# Designing an antibody against a HicB-like antitoxin

The target is a HicB-like antitoxin domain-containing protein from Pseudomonadota.

Target sequence (residues cited without a prefix): MRYAIVIERAGNNFSGYVPDLPGCVATGATVEETETELLSAIQFHLEGLREDGVAAPAAESIVEYVFVPAQPCAPGDAPQAARP

Starting antibody Fv (heavy chain H: and light chain L:, each numbered sequentially): VH: QVQLQESGPGLVKPSETLSLTCTVSGGSISNGIIYWGWIRQPPGKGLEWIGSIDFNGKTYYNPSLKSRVTISVDTSKNQFSLKMNSMTAADTAVYYCARLNPLVGPDGKHYASFYFDYWGQGTLVTVSS VL: QSALTQPPSVSGAPGQRVAISCTGSSAYISPRTAVHWYQQLPRTAPKLLIYGNSERPSGVPDRFSGSQSGTSASLVITGLQPEDEADYFCQSYGYRNNVFVFGTGTKVTVL

A model of the two together, with the target as the first chain:
């Protein structure tokens, strides 16, 4: 089973979280370290659920990178504001 | 530092909907590990968690209240909000907004836990005819 | 019924030690969970006092300490001061069902 993870820069280090496992977080000095610590946090969390006889939450979250094409300036118009 | 401020009416008629907003300053609401919560305290009584929300709008509610509660977030205004339907006298309380910080376990311990590290001042909501 | 139970009140003279218990089921207090504590001075919002069982945020005096064992947690105040007269609440998070629970609250009276 695979859980989606998200890693963000947090000042001088990185923090990571698991969208489908609230409160399951880790930090690290690098992205690689944070991923490693986050794997450990996931395993600890799932072990606790198993001990309590509780089914693990489904891995329902999907995280994707999408291409956002550059927006050209319209001829003769003011520059177009960036879109989300 | 992060500051939270509740706003909304102090008086609500029975059966009507309470609407409160929490404005966050001194920090961004758009942080993937931080949750934002609503808590209430009836006069002279204990604290009751109402619900929480992340910046993407994923919500968790107290099961005893969830049929009448909606929490929402507006990242462009750095605000999150509470709506509670069908208010009764039993809902008279001080309402707090607060920031939920996840516990990052020291020394390789990994707790699944959250604590409320910053609180608003609270706003009294009275339910009365 | 509250998921976390505290004594309704405790008291002590200035300089004495008081302890506040917080008990619950293993769903909320266990080796895999953590208990957090809040101080609420009269007519003010709660303030974080202890997190992660025993950690003090900046500005909290070291006469406040916390611990957890089994299905029980404890907040200890040593060298009790008049300004410690307040309500104290424990809090936990149920990772099984994503529920936050507060203890029933304890009033500390300084004699």
């Amino acid at each position: 089973m695979r859980y989606a993870i998200v890693i963000e820069r947090a000042g001088n280090n990185f923090s990571g979280y698991v969208p489908d496992l609230p409160g399951c977080v880790a930090t690290g000095a690098t992205v690689e370290e944070t991923e490693t610590e986050l794997l450990s946090a996931i395993q600890f969390h799932l072990e606790g659920l198993r001990e309590d006889g509780v089914a693990a939450p489904a891995a329902e979250s999907i995280v994707e990178y999408v291409f956002v094409p550059a927006q050209p300036c319209a001829p003769g118009d003011a520059p177009q504001a960036a879109r989300p | 530092q992060v500051q939270l401020q509740e706003s909304g009416p102090g008086l609500v008629k029975p059966s009507e909907t309470l609407s409160l907003t929490c404005t966050v300053s001194g920090g961004s609401i758009s942080n993937g590990i931080i949750y934002w919560g609503w808590i209430r305290q009836p006069p002279g009584k204990g604290l009751e968690w109402i619900g929480s929300i992340d910046f993407n709008g994923k919500t968790y509610y107290n099961p005893s209240l969830k049929s009448r509660v909606t929490i929402s977030v507006d990242t462009s205004k750095n605000q999150f909000s509470l709506k509670m339907n069908s208010m009764t006298a039993a809902d008279t309380a001080v309402y707090y907004c607060a920031r939920l910080n996840p516990l990052v376990g020291p020394d390789g311990k990994h707790y699944a836990s959250f604590y409320f590290d910053y609180w608003g001042q609270g706003t009294l909501v009275t339910v009365s005819s | 019924q509250s998921a976390l139970t505290q004594p309704p009140s405790v008291s002590g003279a200035p300089g004495q030690r008081v302890a506040i218990s917080c008990t619950g089921s293993s769903a909320y207090i266990s080796p895999r969970t953590a208990v957090h504590w809040y101080q609420q001075l009269p007519r003010t919002a709660p303030k974080l006092l202890i997190y992660g069982n025993s950690e003090r945020p900046s500005g909290v005096p070291d006469r406040f300490s916390g611990s957890q064992s089994g299905t029980s947690a404890s907040l200890v105040i040593t060298g009790l001061q008049p300004e410690d007269e307040a309500d104290y609440f424990c809090q936990s998070y149920g990772y099984r069902n994503n529920v936050f629970v507060f203890g029933t609250g304890t009033k500390v009276t300084v004699l």

All structures and binding outcomes here are computed predictions, not assay results.

## H:L103D/L:R32Y/L:Y93D

Problem: Does this variant show enhanced predicted affinity over its parent, the starting design?

Solution: No, diminished, and its pose is uncertain. In the parent, L:R32 of CDR-L1 forms salt bridges with E47 and E51 on the target's helix, which tyrosine cannot do. The aspartates also put charge where H:L103 grazes V25 and L:Y93 grazes P22. Any of these changes could be responsible.

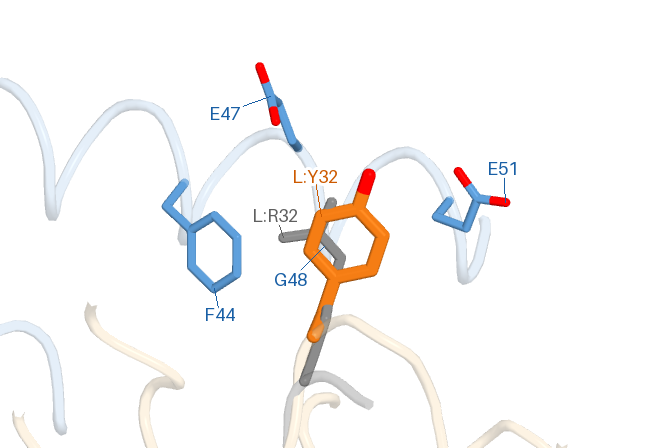
L:R32Y beside F44, E47, G48 and E51, with the old side chain gray, the new one orange and target residues blue. These views use one predicted model apiece and draw its polar contacts as dashes; the description keeps to bonds found in a majority of the models.

## H:F114G/L:R32Q/L:R96G

Problem: What affinity change is expected?

Solution: A large decrease, with no reliable pose. The glycines remove side chains that rest on the target: H:F114 on the P22–G23 loop, and L:R96 on D52 and V54. Glutamine also drops the charge of L:R32. The individual costs cannot be separated.

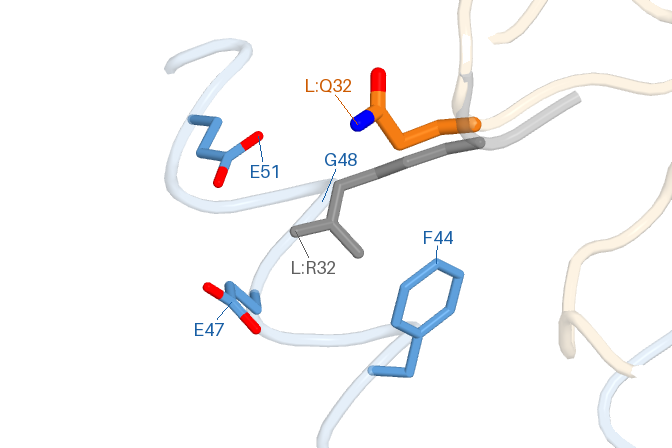
L:R32Q laid onto the parent's pose, near F44, E47, G48 and E51.

## H:P106E

Problem: Is predicted binding stronger or weaker?

Solution: Stronger, and this variant becomes the parent. Neither residue at this CDR-H3 position touches the target steadily. Elsewhere, L:R96 gains packing on L49 while L:Y95 loses its hydrogen bond to D52. These contacts do not explain the gain; replacing proline may let the loop settle differently.

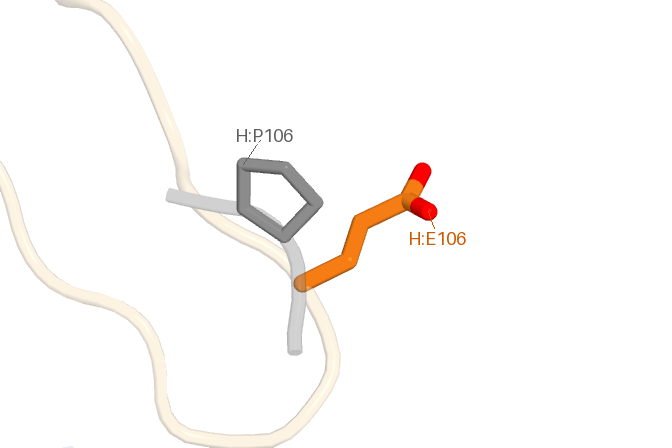
H:P106E, with no target residue close enough to draw.

## H:I33P/H:V104Y

Problem: Is this variant predicted to bind more tightly or more loosely than the parent?

Solution: More tightly, so both changes carry forward. H:V104 packs on T27, whereas tyrosine spreads along the strand over V25, A26 and T27. Proline keeps the CDR-H1 contact with Y17, and nearby H:Y35 gains packing on P22. Broader strand coverage plausibly helps, though neither change is tested alone.

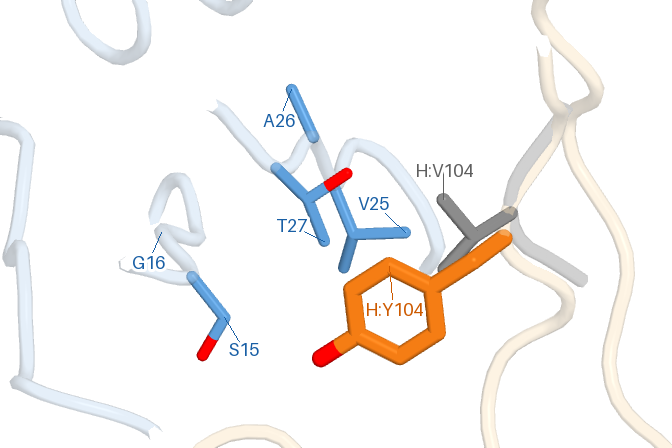
H:V104Y with S15, G16, V25, A26 and T27.

## H:A112D/H:F114Y

Problem: Does predicted affinity improve?

Solution: No, it falls sharply. H:A112 only brushes the target, while aspartate packs on F44 and H45 and hydrogen-bonds to H45. H:Y114 keeps the loop packing and bonds to the G23 backbone. However, L:Y95 loses packing on H45 and L:R96 on L49. Burying polar groups may cost more than the new bonds repay.

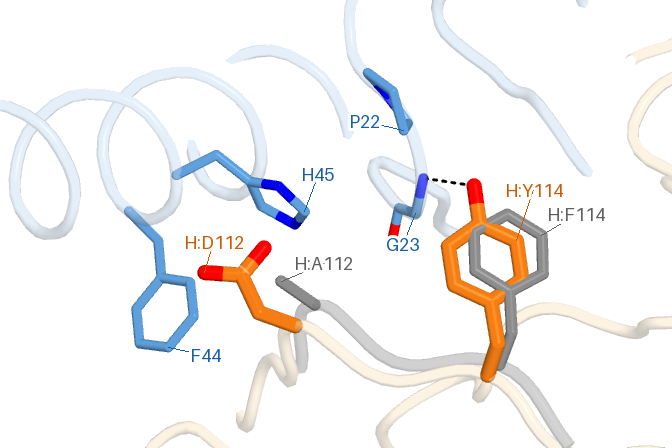
H:A112D and H:F114Y with P22, G23, F44 and H45.

## H:P33T/H:P102I/H:Y104M

Problem: What is the expected effect on affinity?

Solution: A large decrease, and the pose is unreliable. All the replaced residues lie against the target's strands: H:P33 on Y17, H:P102 on V25, and H:Y104 on V25 through T27. Losing rigid prolines and a flat ring together may spoil that fit.

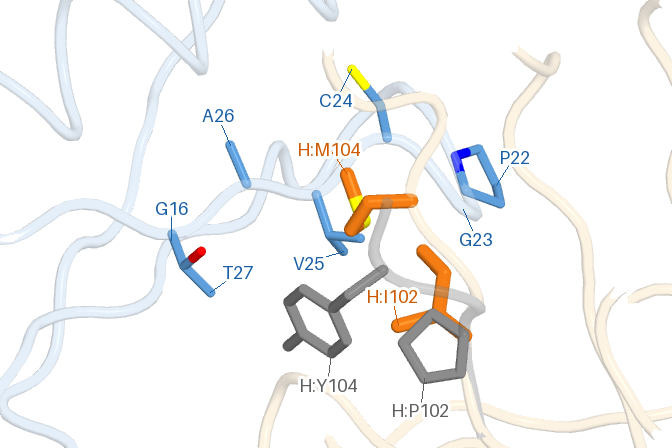
H:P102I and H:Y104M laid onto the parent's pose, near G16 and P22 through T27.

## H:A112S

Problem: Stronger or weaker predicted binding?

Solution: Neither; about equal, so the parent stays. Serine replaces alanine's glancing contacts with a hydrogen bond to H45. A small, neutral side chain appears to fit, but the bond may only repay the cost of shedding water.

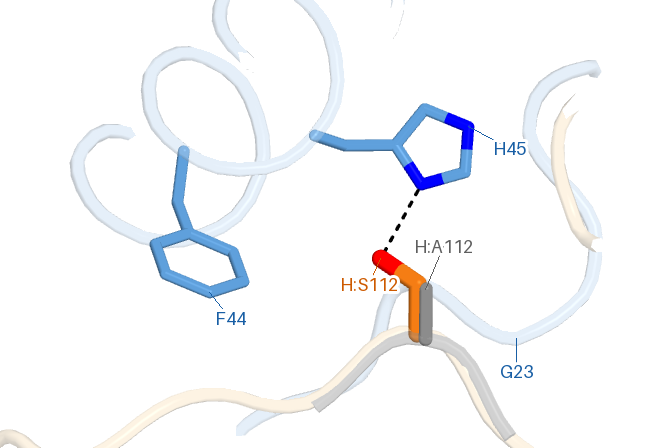
H:A112S with G23, F44 and H45.

## H:P33I/H:H110F/L:Y93W

Problem: Does the modelled variant hold the target more tightly or more loosely?

Solution: Far more loosely, without a dependable pose. H:H110 in the parent packs on the helix at S40, A41 and F44 and hydrogen-bonds to S40, a bond phenylalanine cannot make. The changes beside Y17 (H:P33I) and P22 (L:Y93W) may also contribute.

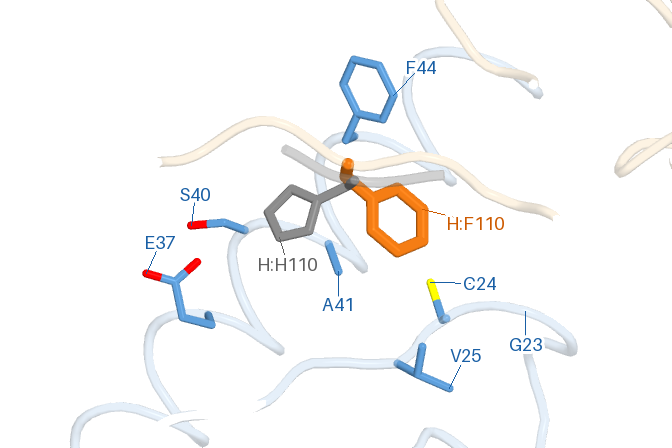
H:H110F with G23 through V25, E37, S40, A41 and F44.

## H:N101S

Problem: Is predicted affinity enhanced?

Solution: No, comparable, and the parent stays. Neither side chain at this CDR-H3 position makes steady target contact. L:Y95 gains a hydrogen bond to the G48 backbone, while L:R96 loses its hold on L49 and D52, shifts that may offset each other.

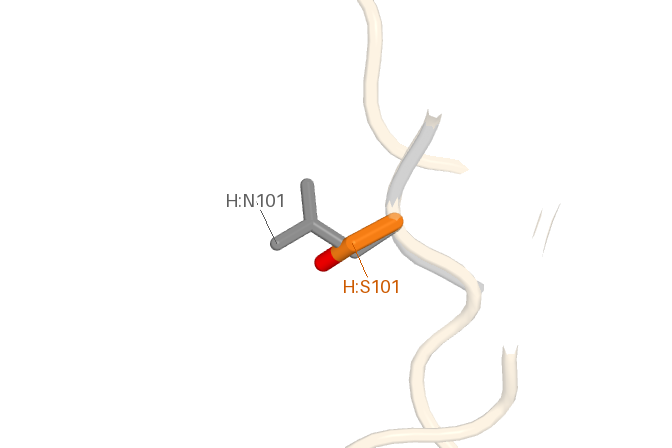
H:N101S, with no target residue within drawing range.

## H:Y104G

Problem: How is affinity expected to change?

Solution: It drops steeply. The tyrosine ring covers V25, A26 and T27, whereas glycine merely skims G23 and V25. H:H110 also loses its bond to S40. The ring therefore seems to supply strand packing and perhaps to steady the rest of CDR-H3.

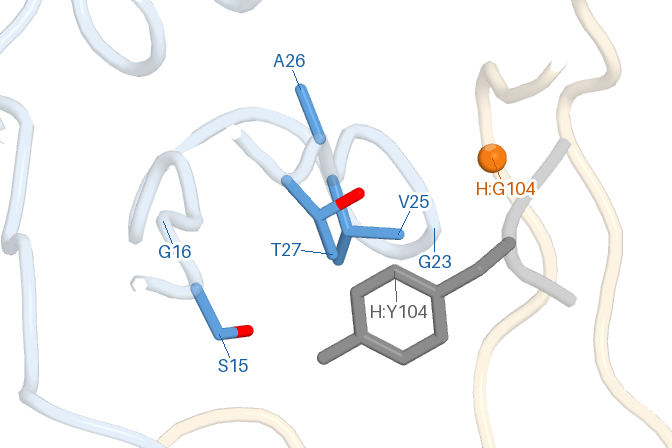
H:Y104G with S15, G16, G23 and V25 through T27.

## H:H110W

Problem: Which word fits the predicted binding, stronger or weaker?

Solution: Weaker, by a wide margin. Tryptophan keeps F44 and reaches A26, but gives up histidine's bond to S40 and its packing on S40 and A41. H:Y104 loses A26 too. The larger ring probably fits poorly between helix and strand.

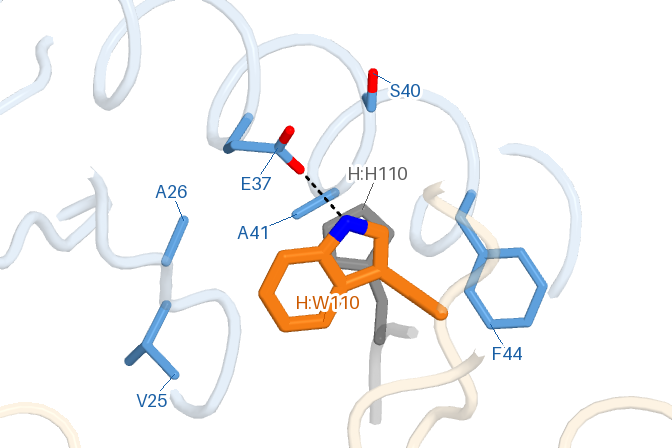
H:H110W with V25, A26, E37, S40, A41 and F44.

## H:F114T

Problem: Is tighter or looser binding predicted?

Solution: Much looser. Phenylalanine lies against P22 and G23, while threonine scarcely reaches G23. The H:H110 bond to S40 also disappears, and new H:F55 packing on Y17 does not compensate. A short, polar side chain seems unable to cover this loop.

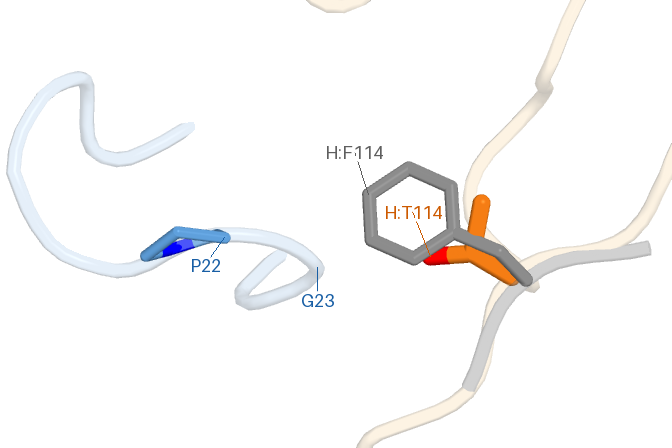
H:F114T with P22 and G23.

## H:P33I/H:F114L

Problem: Does this variant gain predicted affinity over the parent?

Solution: No, it loses some. Isoleucine still packs on Y17, and leucine on P22 and G23, so the contacts do not explain the decline. Proline's rigidity or phenylalanine's flat face may matter, but this pair cannot show which.

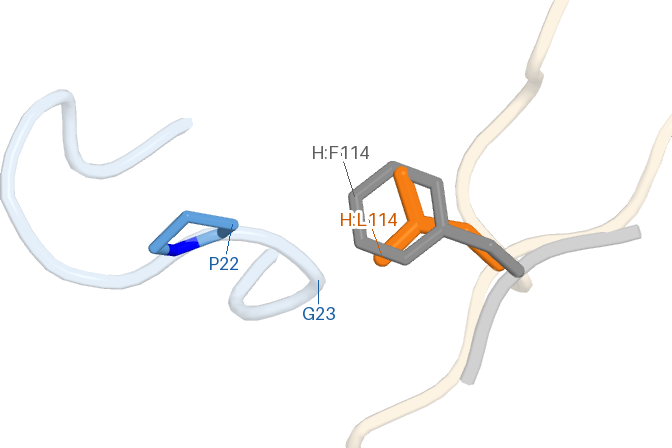
H:F114L with P22 and G23.

## H:H110F

Problem: What shift in affinity is expected?

Solution: A large decrease. Phenylalanine retains packing on A41 and F44 but loses both the packing and the hydrogen bond at S40. Together with the tryptophan result, this suggests that the site needs histidine's compact, polar ring, and that aromatic character is not enough.

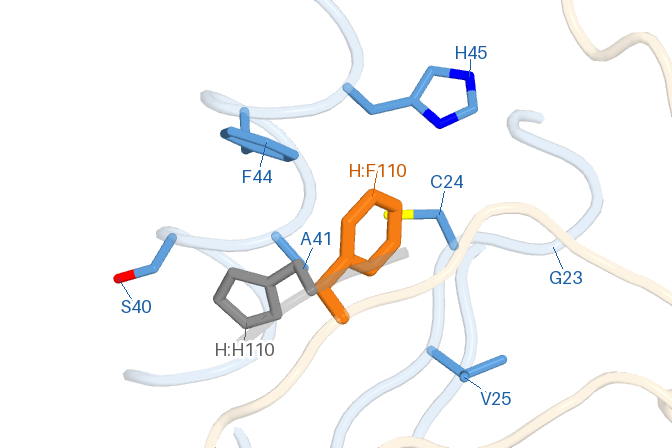
H:H110F with G23 through V25, S40, A41, F44 and H45.

## H:N101S/H:A112S/H:F116I

Problem: Is binding predicted to be stronger or weaker?

Solution: Stronger, and this variant becomes the parent. H:S112 hydrogen-bonds to H45, while H:101 and H:116 have no steady target contact before or after. Each serine alone makes little difference, so the gain may come from H:F116I or from the combination, perhaps through the shape of CDR-H3.

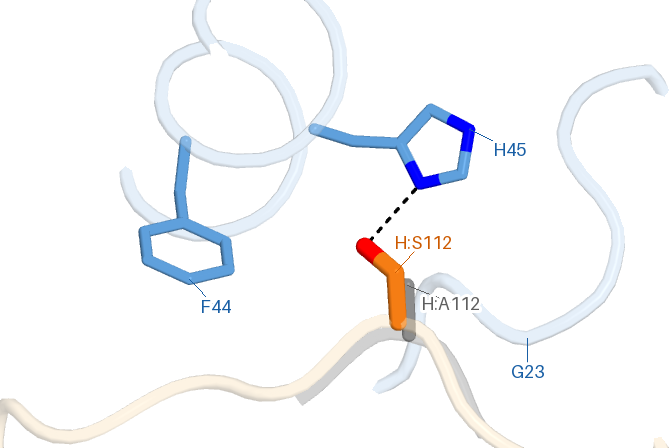
H:A112S with G23, F44 and H45.

## H:D107L

Problem: Does this variant bind more tightly or more loosely in the model?

Solution: Neither; it binds about as well, and the parent stays. Aspartate has no steady target contact, whereas leucine packs on E33 and E37, and the H:G108 backbone bonds to E37. A nonpolar side chain may gain little against charged glutamates.

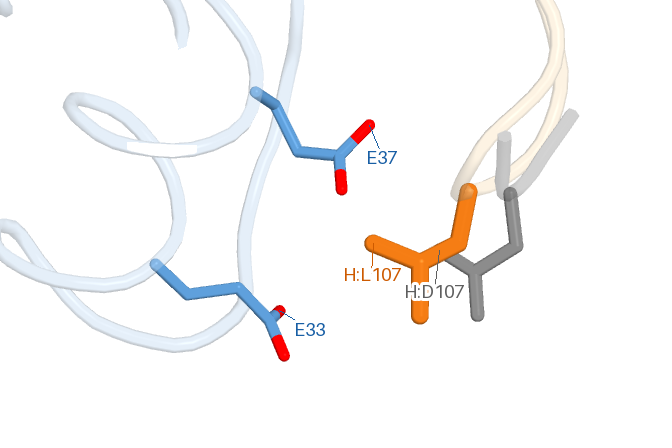
H:D107L with E33 and E37.

## H:G32L/H:L103Y/L:Y95R

Problem: Is affinity predicted to rise?

Solution: No, it is greatly diminished. L:R95 still packs on G48 and L49, bonds to the G48 backbone and turns tyrosine's hydrogen bond with D52 into a salt bridge. H:L32 packs on Y17, which glycine only grazes, and H:103 still just brushes V25. H:Y104 trades its hydrogen bond to S15 for packing. That loss, or strain from replacing glycine, might matter, but the contacts leave the cause unclear.

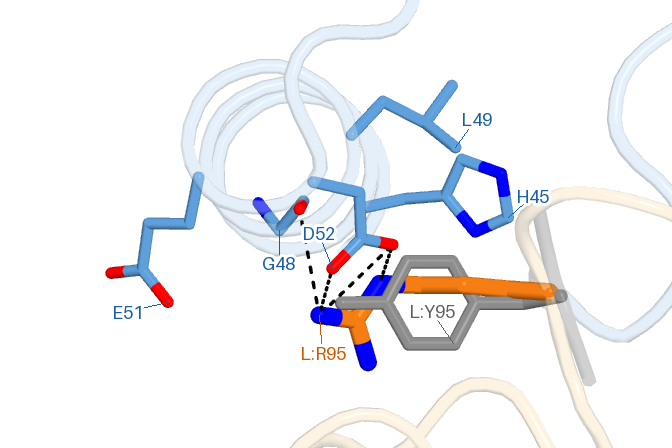
L:Y95R with H45, G48, L49, E51 and D52.

## H:S112G/H:F114G

Problem: What is the expected affinity change?

Solution: A large decrease, with the pose in doubt. Glycines remove the hydroxyl that bonds to H45 and the ring that covers P22 and G23, and probably loosen CDR-H3. Since alanine is tolerated at H:112 and threonine is costly at H:114, the missing ring is the likelier cause.

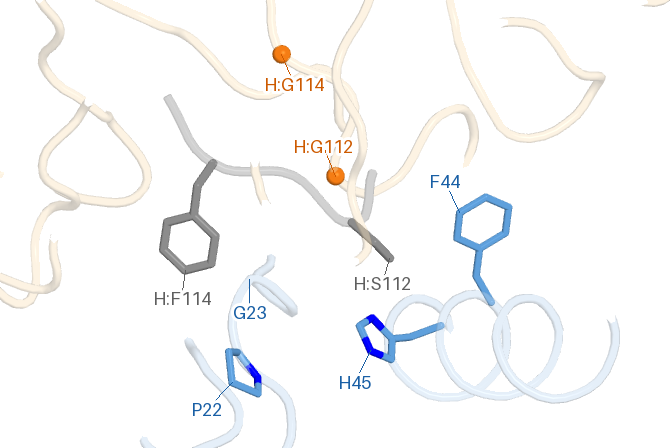
H:S112G and H:F114G with P22, G23, F44 and H45.

## What this target wants

The best design carries H:I33P/H:N101S/H:V104Y/H:P106E/H:A112S/H:F116I. It is predicted to bind far better than the start, with a confidently modelled interface.

Its sequence: VH: QVQLQESGPGLVKPSETLSLTCTVSGGSISNGPIYWGWIRQPPGKGLEWIGSIDFNGKTYYNPSLKSRVTISVDTSKNQFSLKMNSMTAADTAVYYCARLSPLYGEDGKHYSSFYIDYWGQGTLVTVSS VL: QSALTQPPSVSGAPGQRVAISCTGSSAYISPRTAVHWYQQLPRTAPKLLIYGNSERPSGVPDRFSGSQSGTSASLVITGLQPEDEADYFCQSYGYRNNVFVFGTGTKVTVL

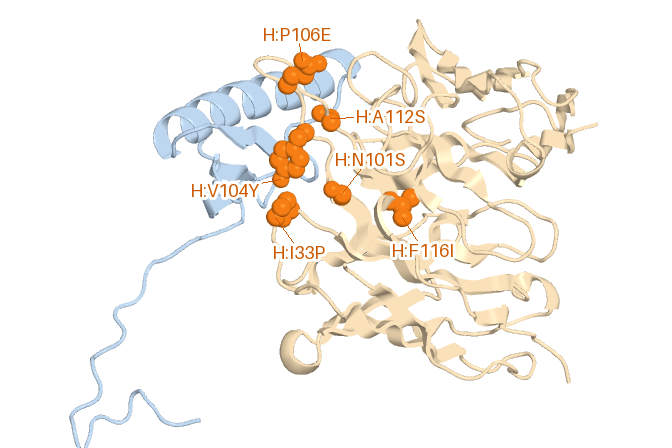
The final complex, with the target pale blue, the binder pale orange and side chains that differ from the start as orange spheres.

The predictions favor rings against the target's strands and loop: tyrosine at H:104 across V25 through T27, and phenylalanine at H:114 over P22 and G23. H:P33 on Y17, H:P102 on V25, and H:Y35 and H:Y60 on P22 complete that surface.

Along the helix, they favor histidine at H:110 for S40 and a small, neutral residue at H:112 beside H45. The light chain keeps L:R32 facing E51, with L:Y95 and L:R96 at L49 and D52, although these are only ever changed in combination.

The predictions argue against shrinking H:104 or H:114, putting larger aromatics at H:110, and pairing aspartate at H:112 with tyrosine at H:114. Extra contacts alone do not ensure better predicted binding, while CDR-H3 changes away from the target, such as H:P106E, can help.